Target, a bacterial type-4 uracil-DNA glycosylase: MPRVTKLNDVNSVEKVESIRHQVQFCQDCQLARTRQRTVFGSGNPASKLMIVAEGPSAKDEQTGQPFTGPAGVLLDDVLAENQLSREQIWLTNLLKCRAFVWKDGQSNNRPPKSSEIRSCNRWLSQEVSLIAPTVILCMGTPAAKFIIRPSFRLAKERGIWFSDNGYAPFVSATYNPAYVLRMPGLGKDFYQGRRLLVEDIAEAKLKLQEVSVKSQLNLFLD
Starting binder, a 63-residue minibinder: MSEEREKAENALLEIHRIFMKFFKIAKKKKLSPKERKALEKFFEEYLPAFYQAYIGLDDDYYY

The target is an enzyme that removes uracil from DNA. The site discussed here combines several surfaces: a greasy patch (P70, V73, L74, L181, F190, Y191), two acids on a helix (D77, E81), basic residues around the edge (K59, R98, R182, R194) and a polar strand (Q106 to N109). The starting binder met it with two helices and a short C-terminal tail. In helix 1, E9 formed a salt bridge with target K59 and H16 a hydrogen bond with D77. In helix 2, Y51 sat against V73, L74, L181 and F190 and also hydrogen-bonded to D77, while Y54 and I55 covered P70, and L47 and P48 lay against Y191. None of this was measured: the complexes are models, and every binding outcome below is a prediction made from them.

The first mutant was L13A/F50Y/Y63M. On the starting binder, L13 made slight contact with target V73, F50 packed against the same valine, and Y63, the last residue of the tail, grazed N109. The combination was predicted to be deleterious, and the starting binder remained the running best. The model gave no pose reliable enough to read new contacts from. One possible reason is that L13A and F50Y both made the surface facing V73 less greasy.

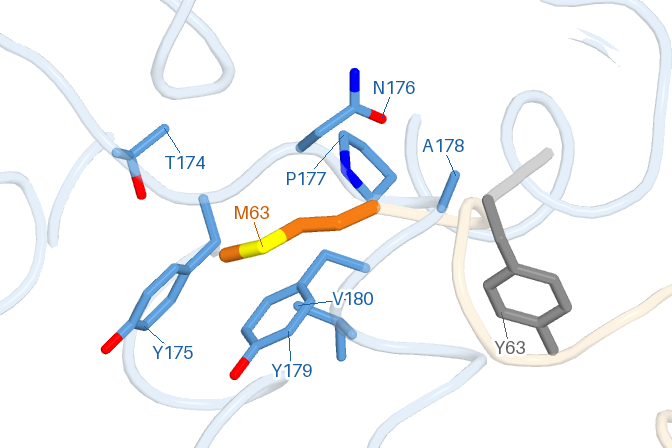
Close-up of Y63M near target residues T174 to V180, with the old side chain in gray, the new one in orange and the target's residues in blue. These views use one predicted model apiece and draw its polar contacts as dashes; the text counts only contacts that most of the models share.

Next came E44A/D60N/Y61V. E44 packed on target Y191 and hydrogen-bonded to it through its own backbone, the D60 side chain hydrogen-bonded to the backbone of A58, and Y61 had no steady contact. This mutant was predicted to be neutral and was not carried forward. A44 kept both contacts with Y191, as might be expected when the hydrogen bond comes from the backbone rather than the side chain. N60 lost the bond to A58 and only brushed S107, and V61 lightly touched Q106.

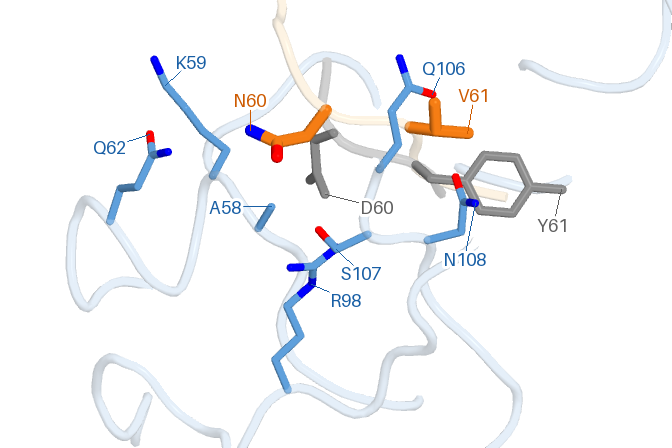
Close-up of D60N and Y61V near target residues A58, K59, R98, Q106 and S107.

M20K/P48R was also built on the starting binder. M20, in helix 1, lightly touched target D77, and P48, in helix 2, packed on Y191. Again the prediction was neutral, so the running best did not change. K20 formed a salt bridge with D77, and the binder's D60 gained one with R98, but R48 held nothing steadily. The new charge pairs may simply have offset the lost packing on Y191.

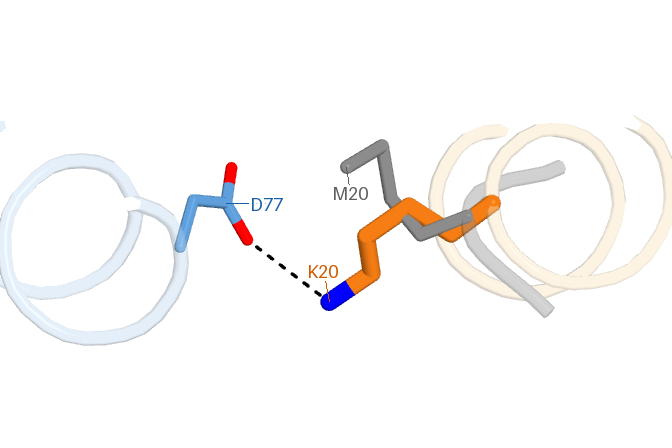
Close-up of M20K beside target residue D77.

F43W/L47F enlarged two side chains of helix 2. F43 had made slight contact with target Y191, while L47 packed on Y191 and R194. The pair was predicted to be deleterious and was dropped. No trustworthy pose came with it, so the contacts offer no explanation; crowding by the larger rings is one possibility.

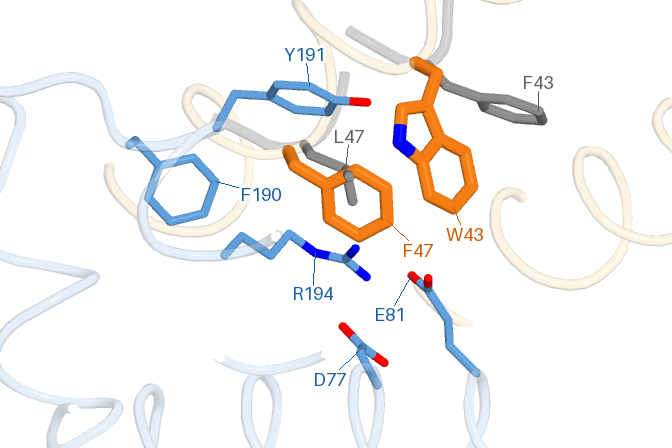
Close-up of F43W and L47F near target residues D77, E81, F190, Y191 and R194.

The mutant D58W/Y62N changed the end of helix 2 and the tail. D58 had only slight contact with target K59, G69 and P70, and Y62 had none that was steady. Together the mutations were predicted to be beneficial, and both were carried forward in the new running best. W58 packed on K59 and Q62, N62 hydrogen-bonded to N108, L47 reached F190, and Y63 packed on R110 and P111. A plausible reading is that a broad aromatic ring covers more surface than aspartate, while a polar amide suits the polar strand.

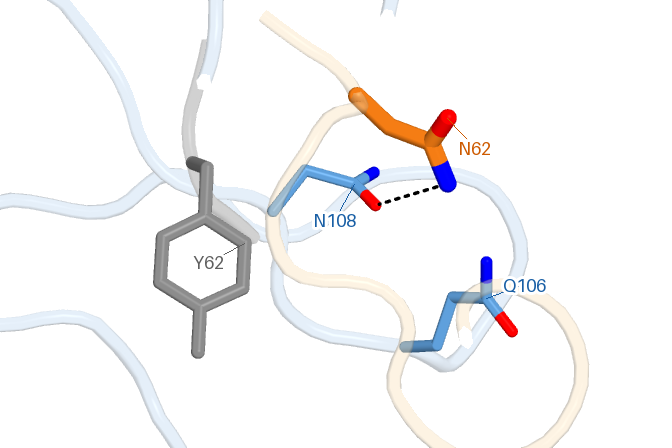
Close-up of Y62N near target residues Q106 and N108.

E9I/F43K/Y61G followed. In the running best, E9 still held its salt bridge with target K59, F43 hydrogen-bonded to Y191 through its backbone, and Y61 packed on P70. The prediction was strongly beneficial, and all three mutations were kept. The binder shifted on the target. I9 had no steady contact, but K43 formed a salt bridge with E81, despite lying close to the like-charged R194, and the backbone of G61 hydrogen-bonded to R182. W58 now also packed on G69 and P70. The lysine's charge suits E81, though the gain cannot be assigned to any one of the three.

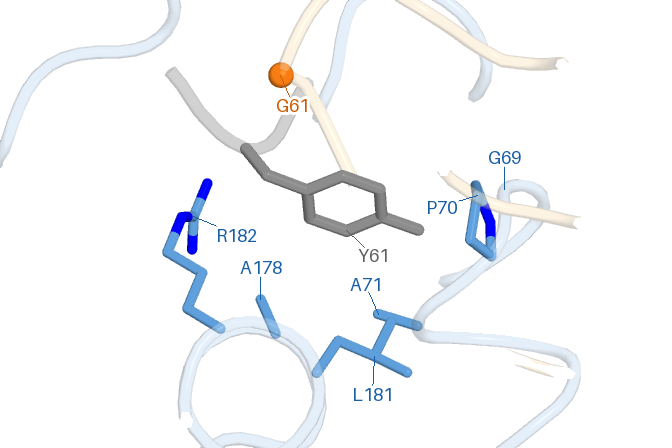
Close-up of Y61G near target residues G69, P70, A71, A178, L181 and R182.

M20N was tested alone. M20 packed on target D77 in the running best. The exchange was predicted to be neutral and was not adopted. N20 hydrogen-bonded to D77, and the Y51 side chain gained a hydrogen bond to the backbone of L74. Polar contact with the acid seems to have been worth about as much as the methionine's packing.

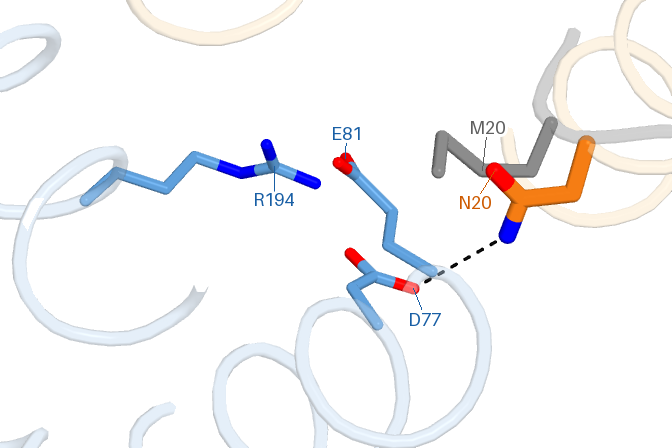
Close-up of M20N near target residues D77, E81 and R194.

Then came M20E/K43R/Y54R. Here M20 packed on target D77, K43 paired with E81, and Y54 packed on P70 and V73. The mutant was predicted to be strongly deleterious, leaving the running best as it was. There was no dependable pose. E20 would have placed a negative charge near D77, and R54 a positive one against a greasy patch; either could have hurt, and nothing separates them.

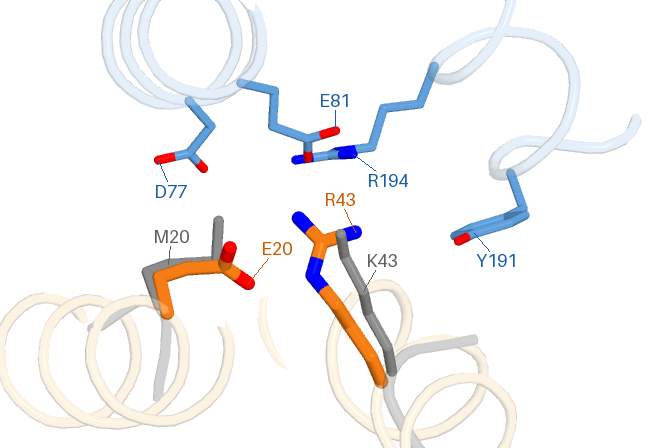
Close-up of M20E and K43R near target residues D77, E81, Y191 and R194.

L13I/E40D/Y63I made three modest-looking changes. L13 packed on target V73, E40 lightly touched Y191, and Y63 packed on P70, L181 and R182 while its backbone hydrogen-bonded to that of A71. Even so, the predicted effect was strongly deleterious, and the mutant was set aside. I63 kept nearly all of the tyrosine's contacts, whereas I13 and D40 lost theirs. Aspartate's shorter side chain may explain the loss at 40, but the size of the drop remains unexplained.

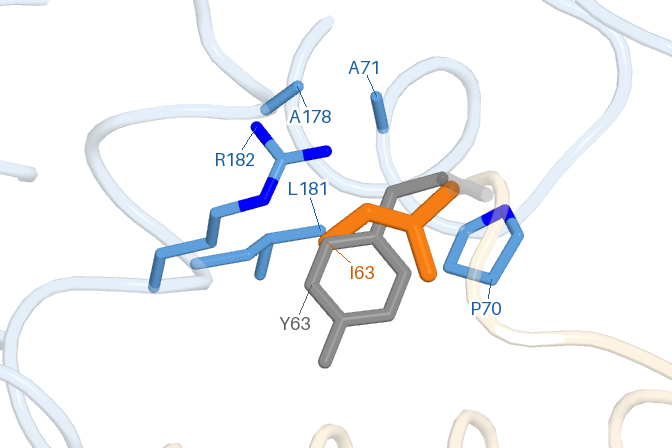
Close-up of Y63I near target residues P70, A71, A178, L181 and R182.

E44Y/Y51K/Y63W touched three contact residues at once. E44 packed on target Y191, Y51 packed on L74, L181 and F190 and hydrogen-bonded to D77, and Y63 held P70, L181, R182 and the backbone of A71. This mutant, too, was predicted to be strongly deleterious and went no further. It lacked a credible pose. Y51K probably mattered, since it put a charged chain where an aromatic ring had met greasy residues, but its partners may have contributed.

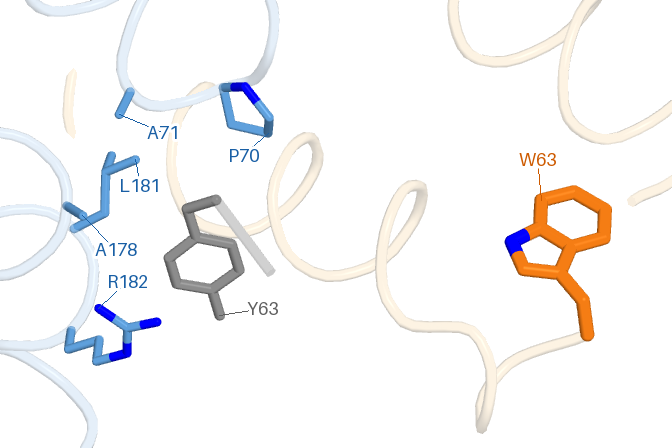
Close-up of Y63W near target residues P70, A71, A178, L181 and R182.

Y51R/Y63L returned to two of those positions, with the tyrosines' contacts unchanged: Y51 on target L74, L181, F190 and D77, and Y63 on P70, L181, R182 and A71. Once more the prediction was strongly deleterious, and the running best stood. The modeled pose was too uncertain to interpret. As with lysine, the charge of R51 would fit poorly against L74, L181 and F190, though Y63L may share the blame.

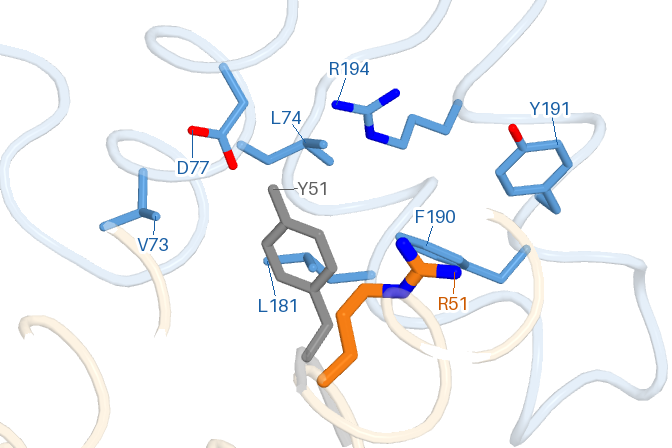
Close-up of Y51R near target residues V73, L74, D77, L181, F190 and Y191.

In P48L/N62Y/Y63I, the starting residues were P48, packed on target F190; N62, whose side chain hydrogen-bonded to the backbone of S107 and N109; and Y63, with the contacts already described. The mutant was predicted to be deleterious and was not kept. The binder shifted: L48 packed on F190 and Y191, but Y62 and I63 made only light contacts, and the backbone hydrogen bonds from D60 to Q106 and from G61 to R182 disappeared. A bulky Y62 may not fit where the small amide had sat.

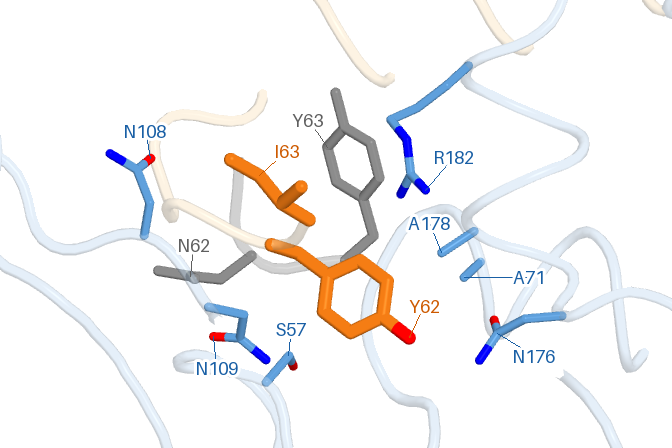
Close-up of N62Y and Y63I near target residues S57, A71, N108, N109, A178 and R182.

Y51N/N62V took a small polar residue to helix 2 and a greasy one to the tail. Y51 and N62 had their usual contacts, the first with target L74, L181, F190 and D77, the second with S107, N108 and N109. The pair was predicted to be deleterious, so neither mutation was retained. N51 kept only F190, V62 barely met A58, and the tail's backbone hydrogen bonds to Q106, R182 and A71 were lost. Valine cannot replace the amide's hydrogen bonds, and asparagine is too small to cover what tyrosine did.

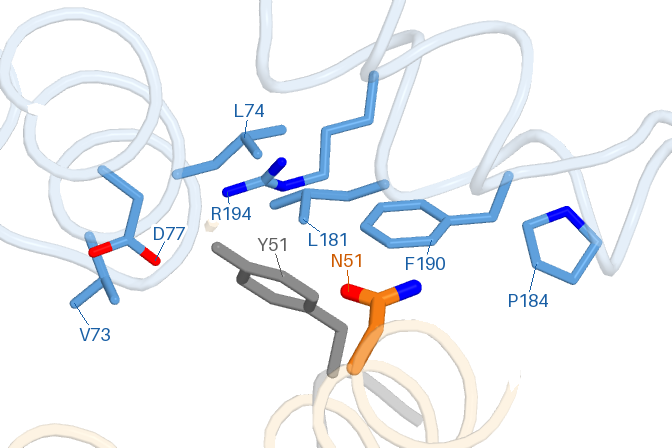
Close-up of Y51N near target residues V73, L74, D77, L181 and F190.

E40Q/Y54W was tried next. E40 made slight contact with target Y191, and Y54 packed on P70 and V73. It was predicted to be strongly deleterious, and the running best held. With no reliable pose, the cause stays open; the larger ring of W54 may have been too big for its place.

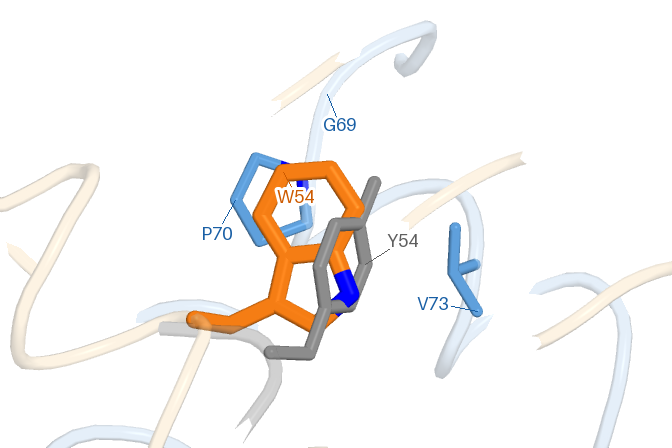
Close-up of Y54W near target residues G69, P70 and V73.

P48T was a single mutation in helix 2, where P48 packed on target F190. It was predicted to be strongly beneficial and became the running best. T48 itself made only light contact with F190 and Y191, and I55 lost its packing on P70. Y51, however, now also packed on V73, and its side chain hydrogen-bonded to the backbone of L74. The benefit may therefore have come through Y51 rather than through residue 48 directly.

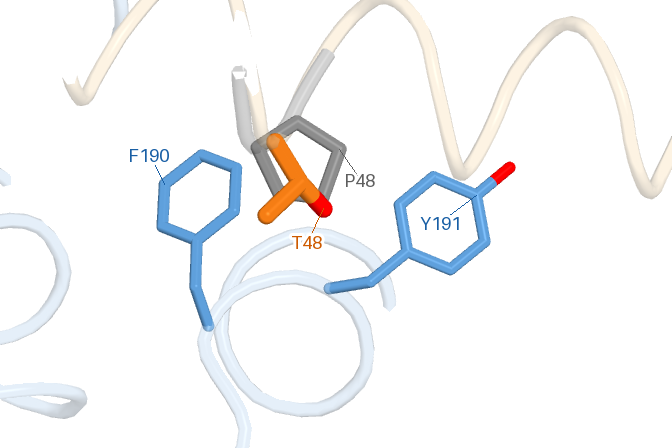
Close-up of P48T near target residues F190 and Y191.

K27S/K29A/D59G changed three residues with no steady contact with the target: K27 at the end of helix 1, K29 in the loop between the helices, and D59 at the start of the tail. The mutant was predicted to be beneficial, and all three mutations were carried forward. None of the new residues touched the target either, so the contacts do not explain the gain.

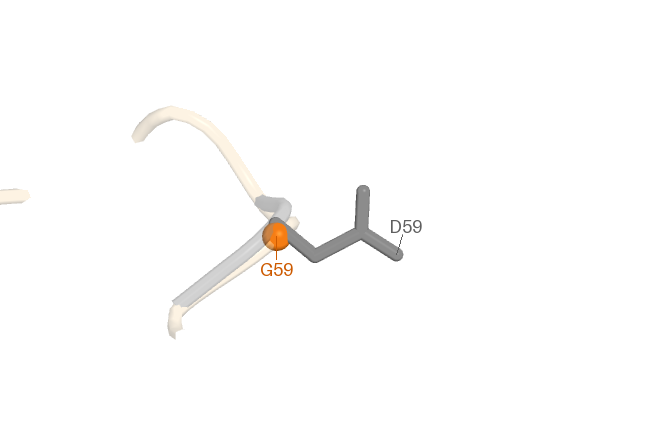
Close-up of D59G, with no target residue close enough to be drawn.

D60Y/N62Y/Y63K rebuilt most of the tail. The backbone of D60 hydrogen-bonded to target Q106, the N62 side chain to the backbone of S107 and N109, and Y63 packed on P70, A178, L181 and R182 while pairing with A71 through the backbone. The outcome was predicted to be deleterious, and the mutant was rejected. Y62 moved to L181 and R182, Y60 and K63 held nothing steadily, and G61 lost its hydrogen bond to R182. K63 also brought a positive charge toward R182, which may have helped to push the tail away.

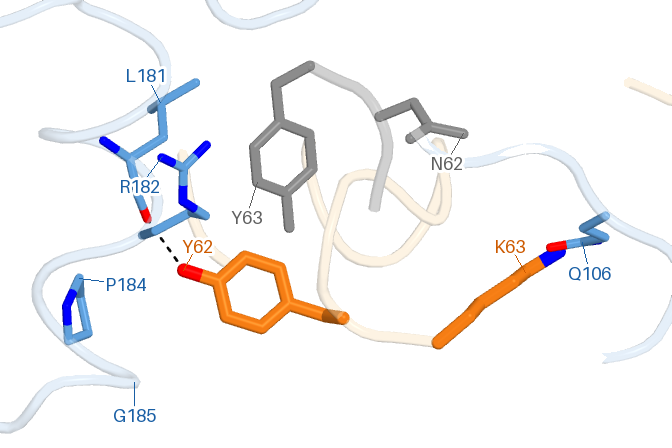
Close-up of N62Y and Y63K near target residues Q106, L181, R182 and P184.

L47W stood alone. L47 packed on target Y191 and R194. The mutation was predicted to be deleterious, so leucine stayed. W47 kept both contacts, but K43 lost its salt bridge with E81. The bulkier side chain may have disturbed its neighbor.

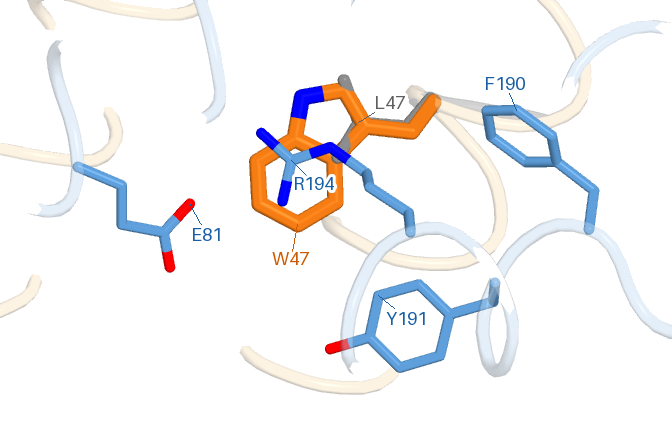
Close-up of L47W near target residues E81, F190, Y191 and R194.

The overall best was thus the K27S/K29A/D59G mutant, which also carried E9I, F43K, P48T, D58W, Y61G and Y62N. It was predicted to be strongly improved over the starting binder.

Final binder: MSEEREKAINALLEIHRIFMKFFKIASKAKLSPKERKALEKFKEEYLTAFYQAYIGLWGDGNY

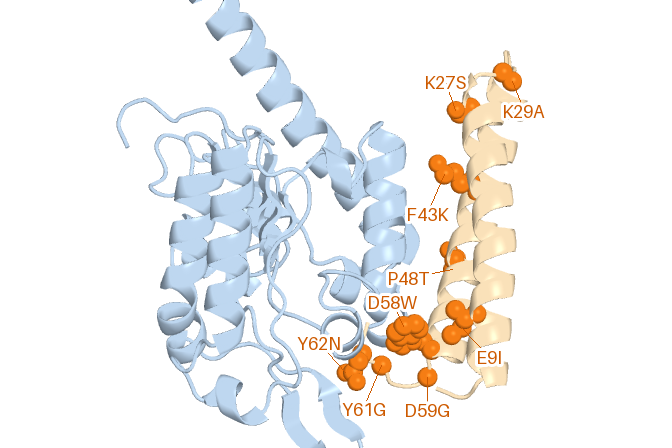
The whole final complex, with the target in pale blue, the binder in pale orange and the side chains that differ from the start as orange spheres.

Taken together, the predictions favor a binder that fills the target's greasy patch with well-sized side chains and lays a polar, compact tail along its strand. At 51, tyrosine covered V73, L74, L181 and F190 and reached D77; lysine, arginine and asparagine all coincided with losses, though never alone. Tyrosine at 54, against P70 and V73, carries the same advice and the same doubt. Leucine suits 47: tryptophan was unfavorable by itself, and phenylalanine in company. At 48, threonine is the clearest single gain.

Charge should complement D77 and E81. Lysine at 43 answers E81, while position 20 tolerated methionine, asparagine and, alongside P48R, lysine; glutamate there is best avoided. The E9 salt bridge with K59 proved dispensable in a mutant that gained elsewhere.

In the tail, the predictions favor tryptophan at 58, glycine at 61, asparagine at 62 and tyrosine at 63. Tyrosine or valine at 62, and every replacement tried at 63, appeared only in mutants that fell, always with other mutations. Leucine at 13 and glutamate at 40 also look worth keeping, on similarly shared evidence.